Mutating an antibody against a carrier domain

The target is a carrier domain-containing protein from the PVC group.

Target sequence: MDENIEQQIKEMIVERLFLKIKPQDMENDKGLIDVYGIDSFNIMEIVVGLEELYGITIKPGEFKLSNFKTVGTIAEFVRSKKK

Starting antibody Fv, numbered sequentially along each chain: VH: EVQLQQSGAELVKPGASVKLSCTASGFDITNYYMHWVKQRPEQGLEWIGRIYLITGETKYDPKFQGKATITADTSSNTAYLQLSSLTSEDTAVYYCARRSSLDYWGQGTTLTVSS VL: DIVLTQSQKFMSTSVGDRVSVTCKASQNVAELLAWYQQKPGQSPKALIYSASTRHSGVPDRFTGSGSGTDFTLTISNVQSEDLAEYFCQQSWNGTLTFGGGTKLEIK

Folding the sequences together gives this model.
């Protein structure tokens, strides 16, 4: 079940940010800011949501916007932190 | 085309309150953060606060807590900034802006507080 | 409290030059740093977000760089219309703060 991290991230983002799109309509490789119009303040809320969902800690020095550009890159980052 | 149209200049007396408006066209404010920014003559920019229209949640810079109240009316696509207990320190140009990257700015509203 | 310091309040340059405006944050803001241009008598205009990404319609002679605490806006091939004040802004911790501004004069 952990192998569906991308779907879990989509569901968390849509729910936490109250987006008016369905998680299944989010694509893993589309930009959160550029395509889905997500705000930079929303990125920090996503960080908090990831920490809660996966029990990880994201330090300021570990924060790279490239890791949070898409659902796909967030999933890669989460997998790297859980190892 | 995204535009933010702000209300006209205000001349008010110390101690009064004022409510400034910012009407959006080309997008629905309901889906966005809307910010207010103060600029005094010969001074830089100061963030006042923002409203996240999806939740209605506001947050303010501590300097403006108790001074500023940010509200919105989604039916008119308009954000508001109310400033209370006005003093000469409130004389400034006030801007609204969209998103936390502040990608679009209103034209500004000049507020003059004069006795 | 995140303080942004633009150490040069005024800069003077000539058309065709390359100029760099600096911004230093009092703590790590990662890449959540934006740049704005304000021409005399106008509202600010967005230039750069996420430290290095140009907003649509911004000429490629405007380049943002840096991360963490040290950021630079570089204007290559300066044009007369670049006469403006330039501000940095951070958005790391759910608040916004601005640098004090750098006024660019074109000779």
């Amino acid at each position: 079940m952990d192998e569906n991290i991308e779907q879990q991230i989509k569901e968390m983002i849509v729910e936490r940010l109250f987006l008016k799109i369905k998680p299944q309509d989010m694509e893993n490789d589309k930009g959160l800011i550029d395509v889905y119009g997500i705000d930079s303040f929303n990125i920090m809320e996503i960080v908090v949501g990831l920490e809660e969902l996966y029990g990880i800690t994201i330090k300021p020095g570990e924060f790279k916007l490239s890791n949070f550009k898409t659902v796909g890159t967030i999933a890669e980052f989460v997998r790297s932190k859980k190892k | 085309e995204v535009q933010l149209q702000q209300s006209g200049a205000e001349l008010v007396k110390p101690g009064a309150s004022v409510k400034l408006s910012c009407t959006a066209s080309g997008f629905d404010i309901t889906n966005y953060y809307m910010h207010w920014v103060k600029q005094r003559p010969e001074q830089g920019l100061e963030w006042i606060g923002r409203i996240y229209l999806i939740t209605g949640e506001t947050k303010y810079d501590p300097k403006f807590q108790g001074k500023a109240t940010i509200t919105a009316d989604t039916s008119s696509n308009t954000a508001y900034l109310q400033l209370s207990s006005l003093t000469s320190e409130d004389t400034a140009v006030y801007y609204c802006a969209r998103r936390s990257s502040l990608d679009y700015w209103g034209q500004g509203t000049t507020l003059t507080v004069s006795s | 409290d995140i303080v942004l310091t633009q150490s040069q309040k005024f800069m003077s340059t000539s058309v065709g030059d390359r100029v760099s405006v600096t911004c230093k944050a009092s703590q790590n803001v990662a890449e959540l740093l934006a740049w704005y241009q304000q021409k005399p008598g106008q509202s600010p205009k967005a230039l750069i977000y996420s430290a290095s990404t140009r907003h649509s319609g911004v000429p490629d002679r405007f380049t943002g760089s840096g991360s963490g605490t040290d950021f630079t806006l570089t204007i290559s091939n300066v044009q007369s219309e670049d006469l403006a004040e330039y501000f940095c802004q951070q958005s790391w911790n759910g608040t916004l703060t601005f640098g004090g501004g750098t006024k660019l004069e074109i000779k």

All structures and outcomes here are computed predictions, assessed at the binding interface rather than measured.

What happens if we mutate heavy-chain Tyr33 to Arg and Ile54 to Val? The tyrosine rests against the target's Asp39 and Phe41, the isoleucine against its Phe18. Result: a large predicted loss, with no reliable pose. Removing an aromatic ring beside Phe41 may be costly, but the two mutations cannot be separated.

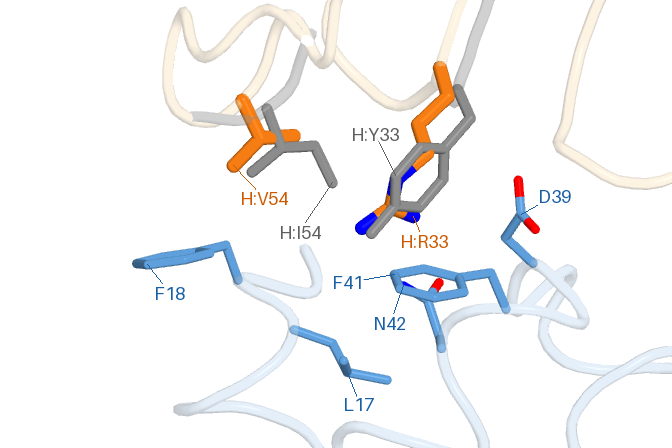
Heavy-chain Tyr33 to Arg and Ile54 to Val near target Phe18, Asp39 and Phe41, with old side chains gray, new ones orange and target residues blue. Here and below, any dashes link polar atoms that lie close in one sampled model; only those that persist from model to model count as bonds in the text.

How about heavy-chain Asn31 to Trp, Tyr33 to Lys and Arg50 to Val? Asn31 grazes the target's Lys20, while Arg50 grazes Phe41 alongside Tyr33. Result: the predicted loss is large and the placement uncertain. Again a flexible, positive side chain replaces the ring, a possible shared cause.

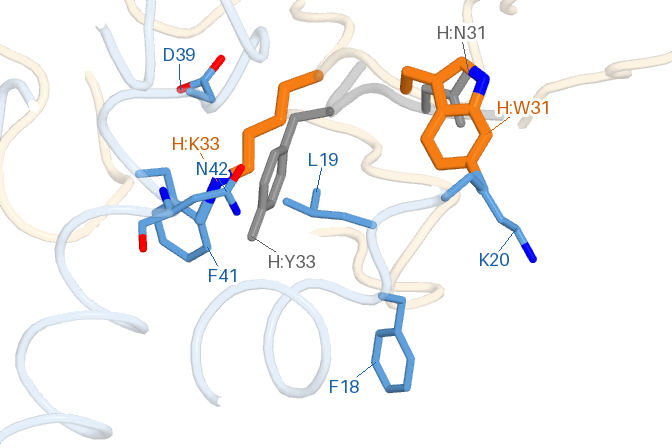
Heavy-chain Tyr33 to Lys and Asn31 to Trp, with target Lys20, Asp39 and Phe41.

What follows from heavy-chain Tyr52 to Phe with light-chain Glu31 to Asp and Ser91 to Asp? Tyr52 brushes the target's Leu17 and Asn42, Glu31 hydrogen-bonds to its Leu65 backbone, and Ser91 lies against Phe41. Result: a large predicted loss, without a settled pose. Burying a charge against Phe41 could be expensive.

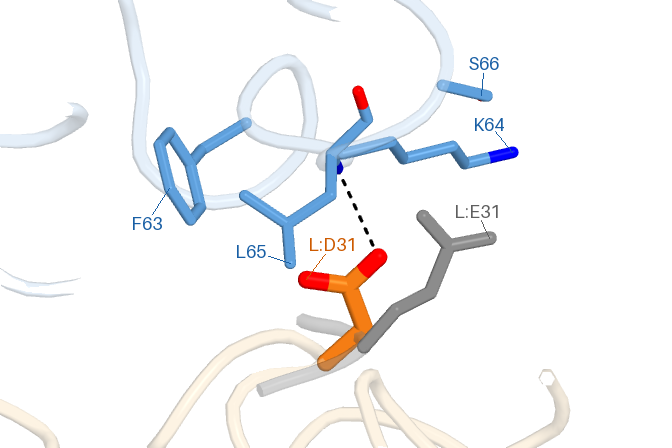
Light-chain Glu31 to Asp, with target Phe63 to Ser66.

And if light-chain Ser91 to Asp comes with light-chain Gly94 to Ala and heavy-chain Thr30 to Tyr? Gly94 skims the target's Phe41, and Thr30 has no lasting contact. Result: a predicted loss, again with uncertain placement. Asp91 is the common suspect, though never tested alone.

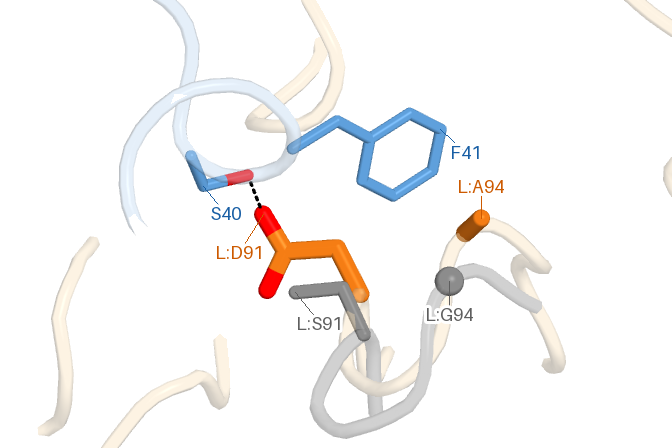
Light-chain Ser91 to Asp and Gly94 to Ala, with target Ser40 and Phe41.

What do heavy-chain Asn31 to Asp and Ile54 to Pro do? The old residues sit by the target's Lys20 and Phe18, respectively. Result: a predicted gain, making this the current lead. Asp31 forms a salt bridge with Lys20, which also gains a salt bridge from heavy-chain Asp28 and a hydrogen bond from Thr30. Pro54 only brushes Leu17 and Phe18, while heavy-chain Tyr52 bonds to the Leu17 backbone. Complementary charge probably helps, and proline may stiffen its loop.

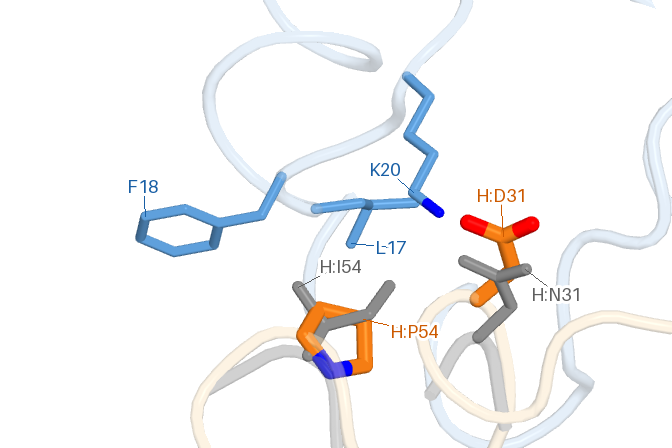
Heavy-chain Ile54 to Pro and Asn31 to Asp, with target Leu17, Phe18 and Lys20.

What of light-chain Leu32 to Ile and Asn93 to Tyr? Leu32 leans on the target's Leu65, and Asn93 makes no regular contact. Result: essentially no predicted change, so the current lead stays. Ile32 meets Phe63 instead, Tyr93 grazes Pro60, and heavy-chain Arg99 loses a bond to the target's Ile33 backbone. These shifts may cancel out.

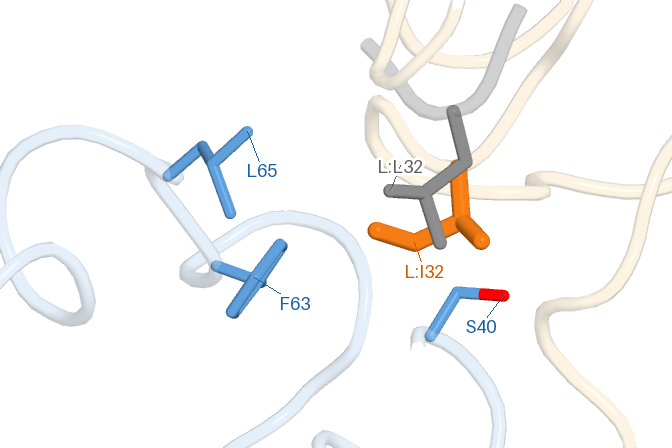
Light-chain Leu32 to Ile, with target Ser40, Phe63 and Leu65.

How do heavy-chain Pro54 to Leu and Thr55 to Ser compare? Both old residues touch the target's Phe18, the proline lightly. Result: a loss is predicted. Both replacements lie against Phe18, but heavy-chain Asp28, Thr30 and Asp31 lose contacts with Lys20. The extra hydrophobic contact apparently does not compensate.

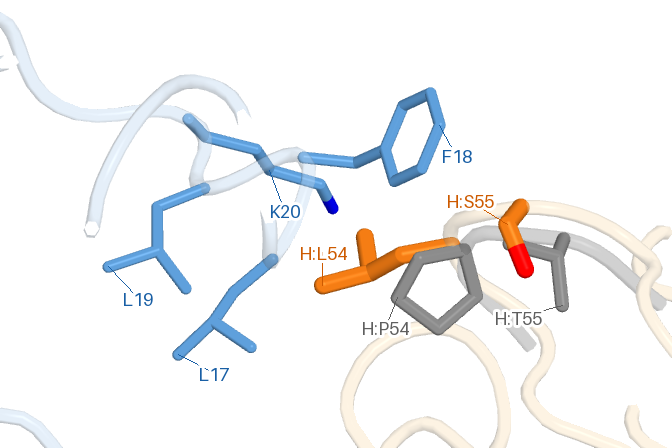
Heavy-chain Pro54 to Leu and Thr55 to Ser, with target Leu17 to Lys20.

What if heavy-chain Arg50 to Gln joins light-chain Leu96 to Phe? Both border the target's Phe41, the leucine more closely. Result: a large predicted loss, with no dependable pose. A bulkier residue at 96 may crowd the space that Phe41 occupies.

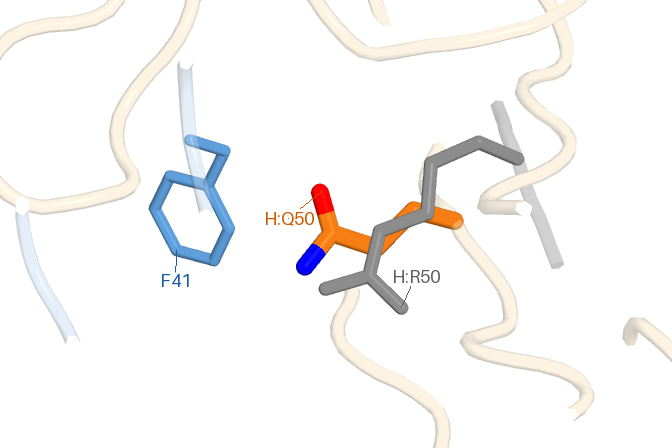
Heavy-chain Arg50 to Gln, with target Phe41.

Where do heavy-chain Asp31 to Thr, Tyr52 to Lys and Ser100 to Gly take us? Asp31 pairs with the target's Lys20, and Tyr52 bonds to its Leu17 backbone. Ser100 touches Phe41 and hydrogen-bonds to Asp39 through both backbone and side chain. Result: to a large predicted loss and an unresolved pose. Each mutation removes a bonding group, so any could contribute.

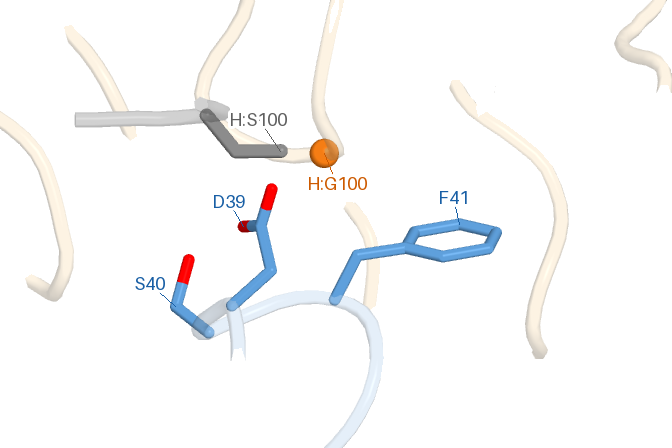
Heavy-chain Ser100 to Gly, with target Asp39, Ser40 and Phe41.

What comes of heavy-chain Asp28 to Tyr and Asp31 to Lys, plus light-chain Tyr49 to His? Both aspartates form salt bridges with the target's Lys20, and Tyr49 skims its Ile33 and Asp34. Result: a predicted loss. Tyr28 and His49 find no stable partner, Lys31 only grazes Lys20, and the heavy-chain Thr30 bond disappears. Facing lysine with lysine is probably unfavorable.

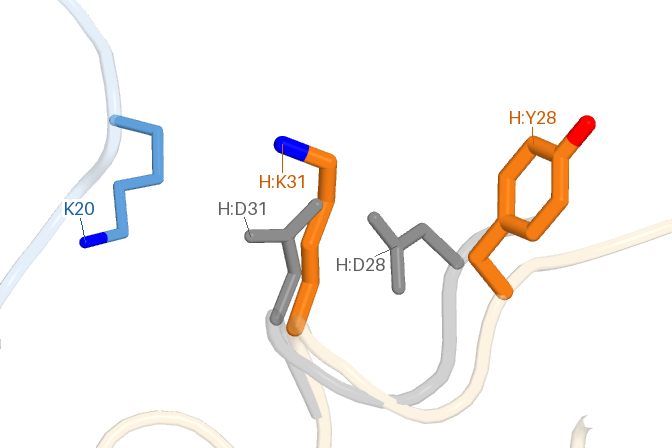
Heavy-chain Asp31 to Lys and Asp28 to Tyr, with target Lys20.

How does a variant with heavy-chain Pro54 to Phe and light-chain Ser50 to Asp fare? Pro54 brushes the target's Leu17 and Phe18, and Ser50 its Ile33 and Leu65. Result: the predicted loss is large, with placement unclear. The ring may be too bulky, or the charge unsuited to hydrophobic neighbors.

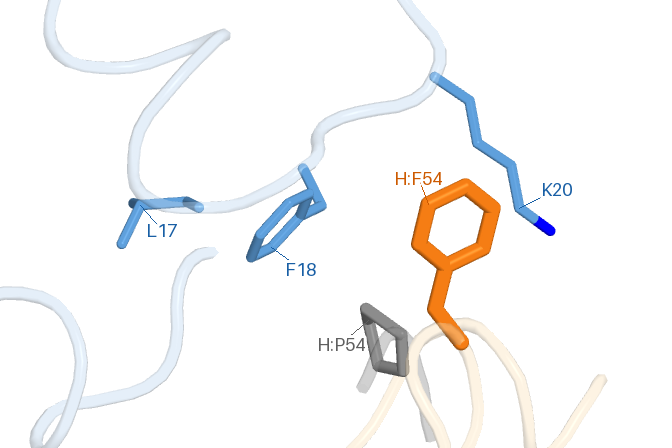
Heavy-chain Pro54 to Phe, with target Leu17, Phe18 and Lys20.

What about heavy-chain Tyr33 to Lys with light-chain Trp92 to Met and Gly94 to Leu? Tyr33 and Gly94 border the target's Phe41, while Trp92 covers its Met44 and Phe63. Result: a large predicted loss, and no trustworthy pose. Giving up two aromatic side chains probably removes broad contact surfaces.

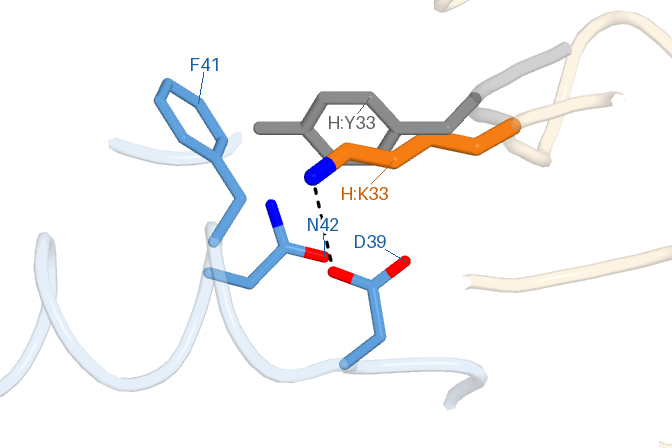
Heavy-chain Tyr33 to Lys, with target Asp39, Phe41 and Asn42.

What is the effect of heavy-chain Arg99 to Tyr and light-chain Ser50 to Tyr? Arg99 touches the target's Gly37 and bonds to the backbone of its Ile33 and Ile38, while Ser50 skims Ile33 and Leu65. Result: a large loss is predicted, with the pose in doubt. Tyrosine is unlikely to reproduce arginine's multiple bonds, and either ring could crowd the site.

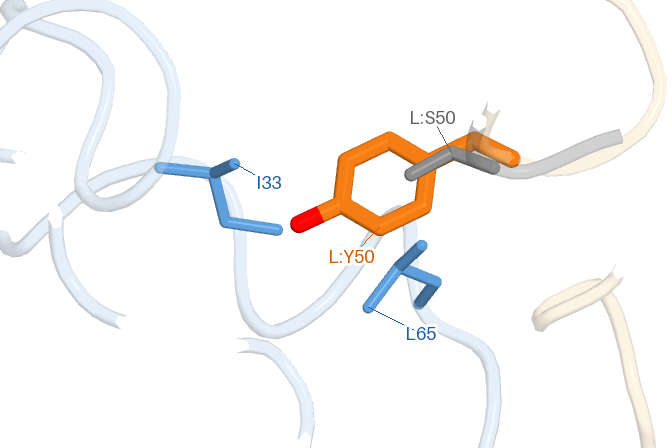
Light-chain Ser50 to Tyr, laid onto the earlier design's pose, with target Ile33 and Leu65.

Suppose we combine heavy-chain Tyr33 to Thr and Arg50 to Ile with light-chain Leu96 to Phe? All three old residues border the target's Phe41. Result: a large predicted loss, with no convincing placement. Reshaping three sides of this pocket at once may spoil its fit.

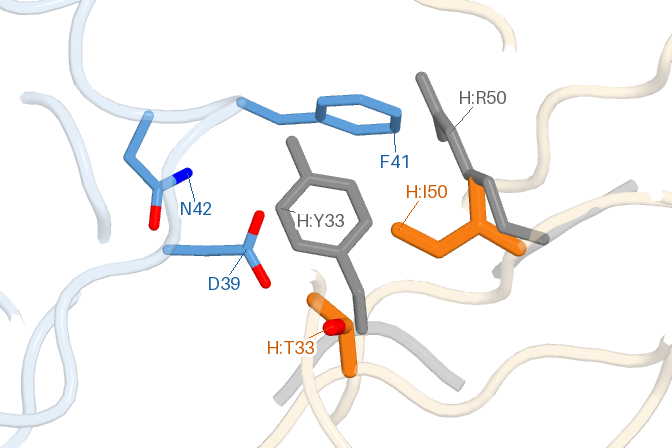
Heavy-chain Tyr33 to Thr and Arg50 to Ile, laid onto the earlier design's pose, with target Asp39, Phe41 and Asn42.

What do light-chain Ala30 to Glu, Leu32 to Ile and Tyr49 to Ser bring? Ala30 touches the target's Phe63, Leu32 its Leu65, and Tyr49 grazes Ile33 and Asp34. Result: a predicted gain, and the current lead now includes all three. Glu30 lies along Lys64 and Leu65 and bonds to the Leu65 backbone, Ile32 keeps the Leu65 contact, and Ser49 has no steady partner. Light-chain Glu31 gains a salt bridge with the target's Lys69, although several heavy-chain contacts with Lys20 fade. Acidic side chains plausibly suit this lysine-bearing stretch.

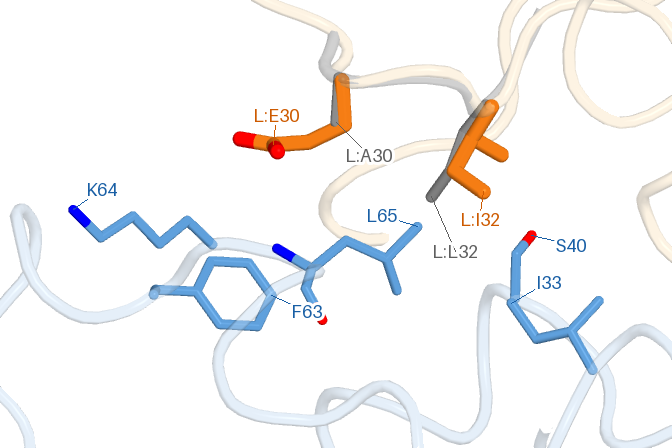
Light-chain Ala30 to Glu and Leu32 to Ile, with the old binder laid onto the new pose, near target Phe63, Lys64 and Leu65.

What happens with heavy-chain Arg50 to Asn and Arg99 to Lys, plus light-chain Asn93 to Tyr? Arg50 grazes the target's Phe41, Arg99 now bonds to its Gly37 backbone, and Asn93 brushes Phe63. Result: a gain is predicted, and this variant becomes the current lead. Tyr93 rests on Phe63, while Asn50 and Lys99 lightly touch Phe41 and Asp39, respectively. Heavy-chain Trp47 reaches Phe41 and Asp31 returns to Lys20, though the Lys69 bridge and the light-chain Ile32 contact go. The added aromatic contacts may explain the gain.

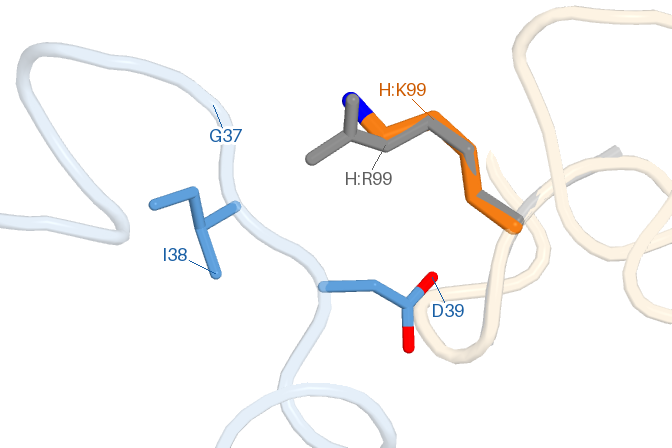
Heavy-chain Arg99 to Lys, with target Gly37, Ile38 and Asp39.

How about heavy-chain Asn50 to Arg with light-chain His55 to Tyr and Tyr93 to Asp? Asn50 skims the target's Phe41, His55 has no regular partner, and Tyr93 lies on Phe63. Result: a predicted loss. Arg50 still grazes Phe41, but Asp93 and Tyr55 make no lasting contact, and heavy-chain Trp47 leaves Phe41. The Lys69 bridge returns, so the aromatic contacts seem to matter more.

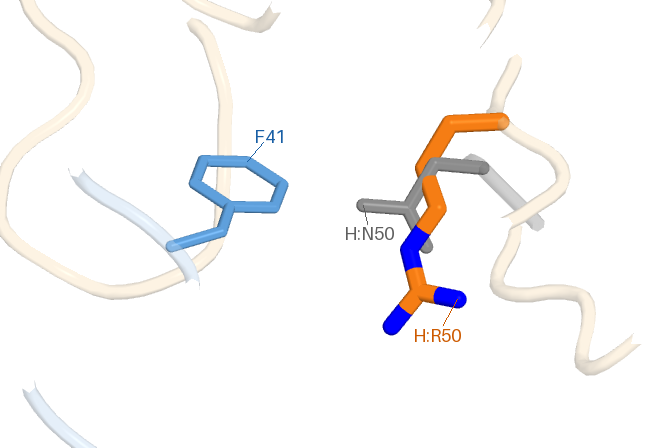
Heavy-chain Asn50 to Arg, with target Phe41.

What do heavy-chain Tyr33 to His, Asn50 to Phe and Pro54 to Trp give? Tyr33 touches the target's Asp39 and Phe41 and now bonds to Asn42, Asn50 grazes Phe41, and Pro54 meets Phe18. Result: a large predicted loss. His33 and Phe50 both contact Phe41, and Trp54 covers Leu17 and Phe18 while bonding to the Arg16 backbone. However, the Asn42 bond goes, as do contacts from heavy-chain Trp47, Tyr52 and Thr55. The bigger rings may displace useful neighbors.

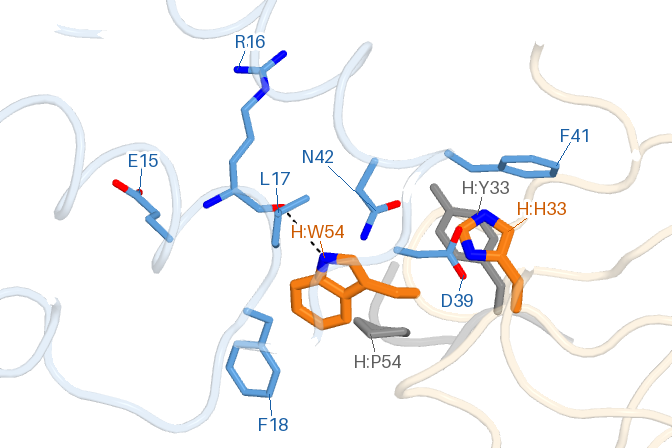
Heavy-chain Tyr33 to His and Pro54 to Trp, with target Arg16, Leu17, Phe18, Phe41 and Asn42.

The best design overall carries heavy-chain Asp31, Asn50, Pro54 and Lys99 with light-chain Glu30, Ile32, Ser49 and Tyr93. It shows a large predicted gain over the start, with moderate confidence in the modelled interface.

Its sequence: VH: EVQLQQSGAELVKPGASVKLSCTASGFDITDYYMHWVKQRPEQGLEWIGNIYLPTGETKYDPKFQGKATITADTSSNTAYLQLSSLTSEDTAVYYCARKSSLDYWGQGTTLTVSS VL: DIVLTQSQKFMSTSVGDRVSVTCKASQNVEEILAWYQQKPGQSPKALISSASTRHSGVPDRFTGSGSGTDFTLTISNVQSEDLAEYFCQQSWYGTLTFGGGTKLEIK

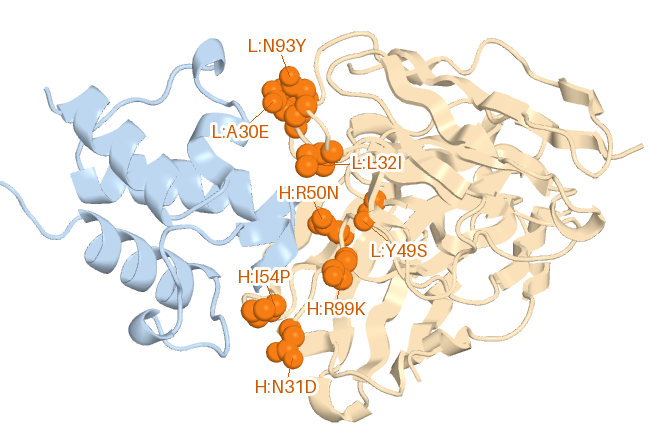
The whole final complex, target pale blue and binder pale orange, with side chains that differ from the start as orange spheres.

What, then, does this target want? The predictions favor enclosing its Phe41 with heavy-chain Tyr33, His35 and Trp47 and light-chain Leu96. Small hydroxyl-bearing residues complete that site, with heavy-chain Ser100 bonding to the target's Asp39 and light-chain Ser91 to Ser40. They favor aromatic light-chain Trp92 and Tyr93 against Phe63, and acids near lysines: heavy-chain Asp31 by Lys20 and light-chain Glu30 by Lys64. At Leu17 and Phe18, they favor heavy-chain Tyr52 for a backbone bond and compact Pro54 and Thr55 for nonpolar contact.

They disfavor replacing heavy-chain Tyr33, putting a charge at light-chain 91, placing a positive residue opposite Lys20, and adding bulk at heavy-chain 54 or light-chain 96. Because every variant combines mutations, each of these preferences remains an inference.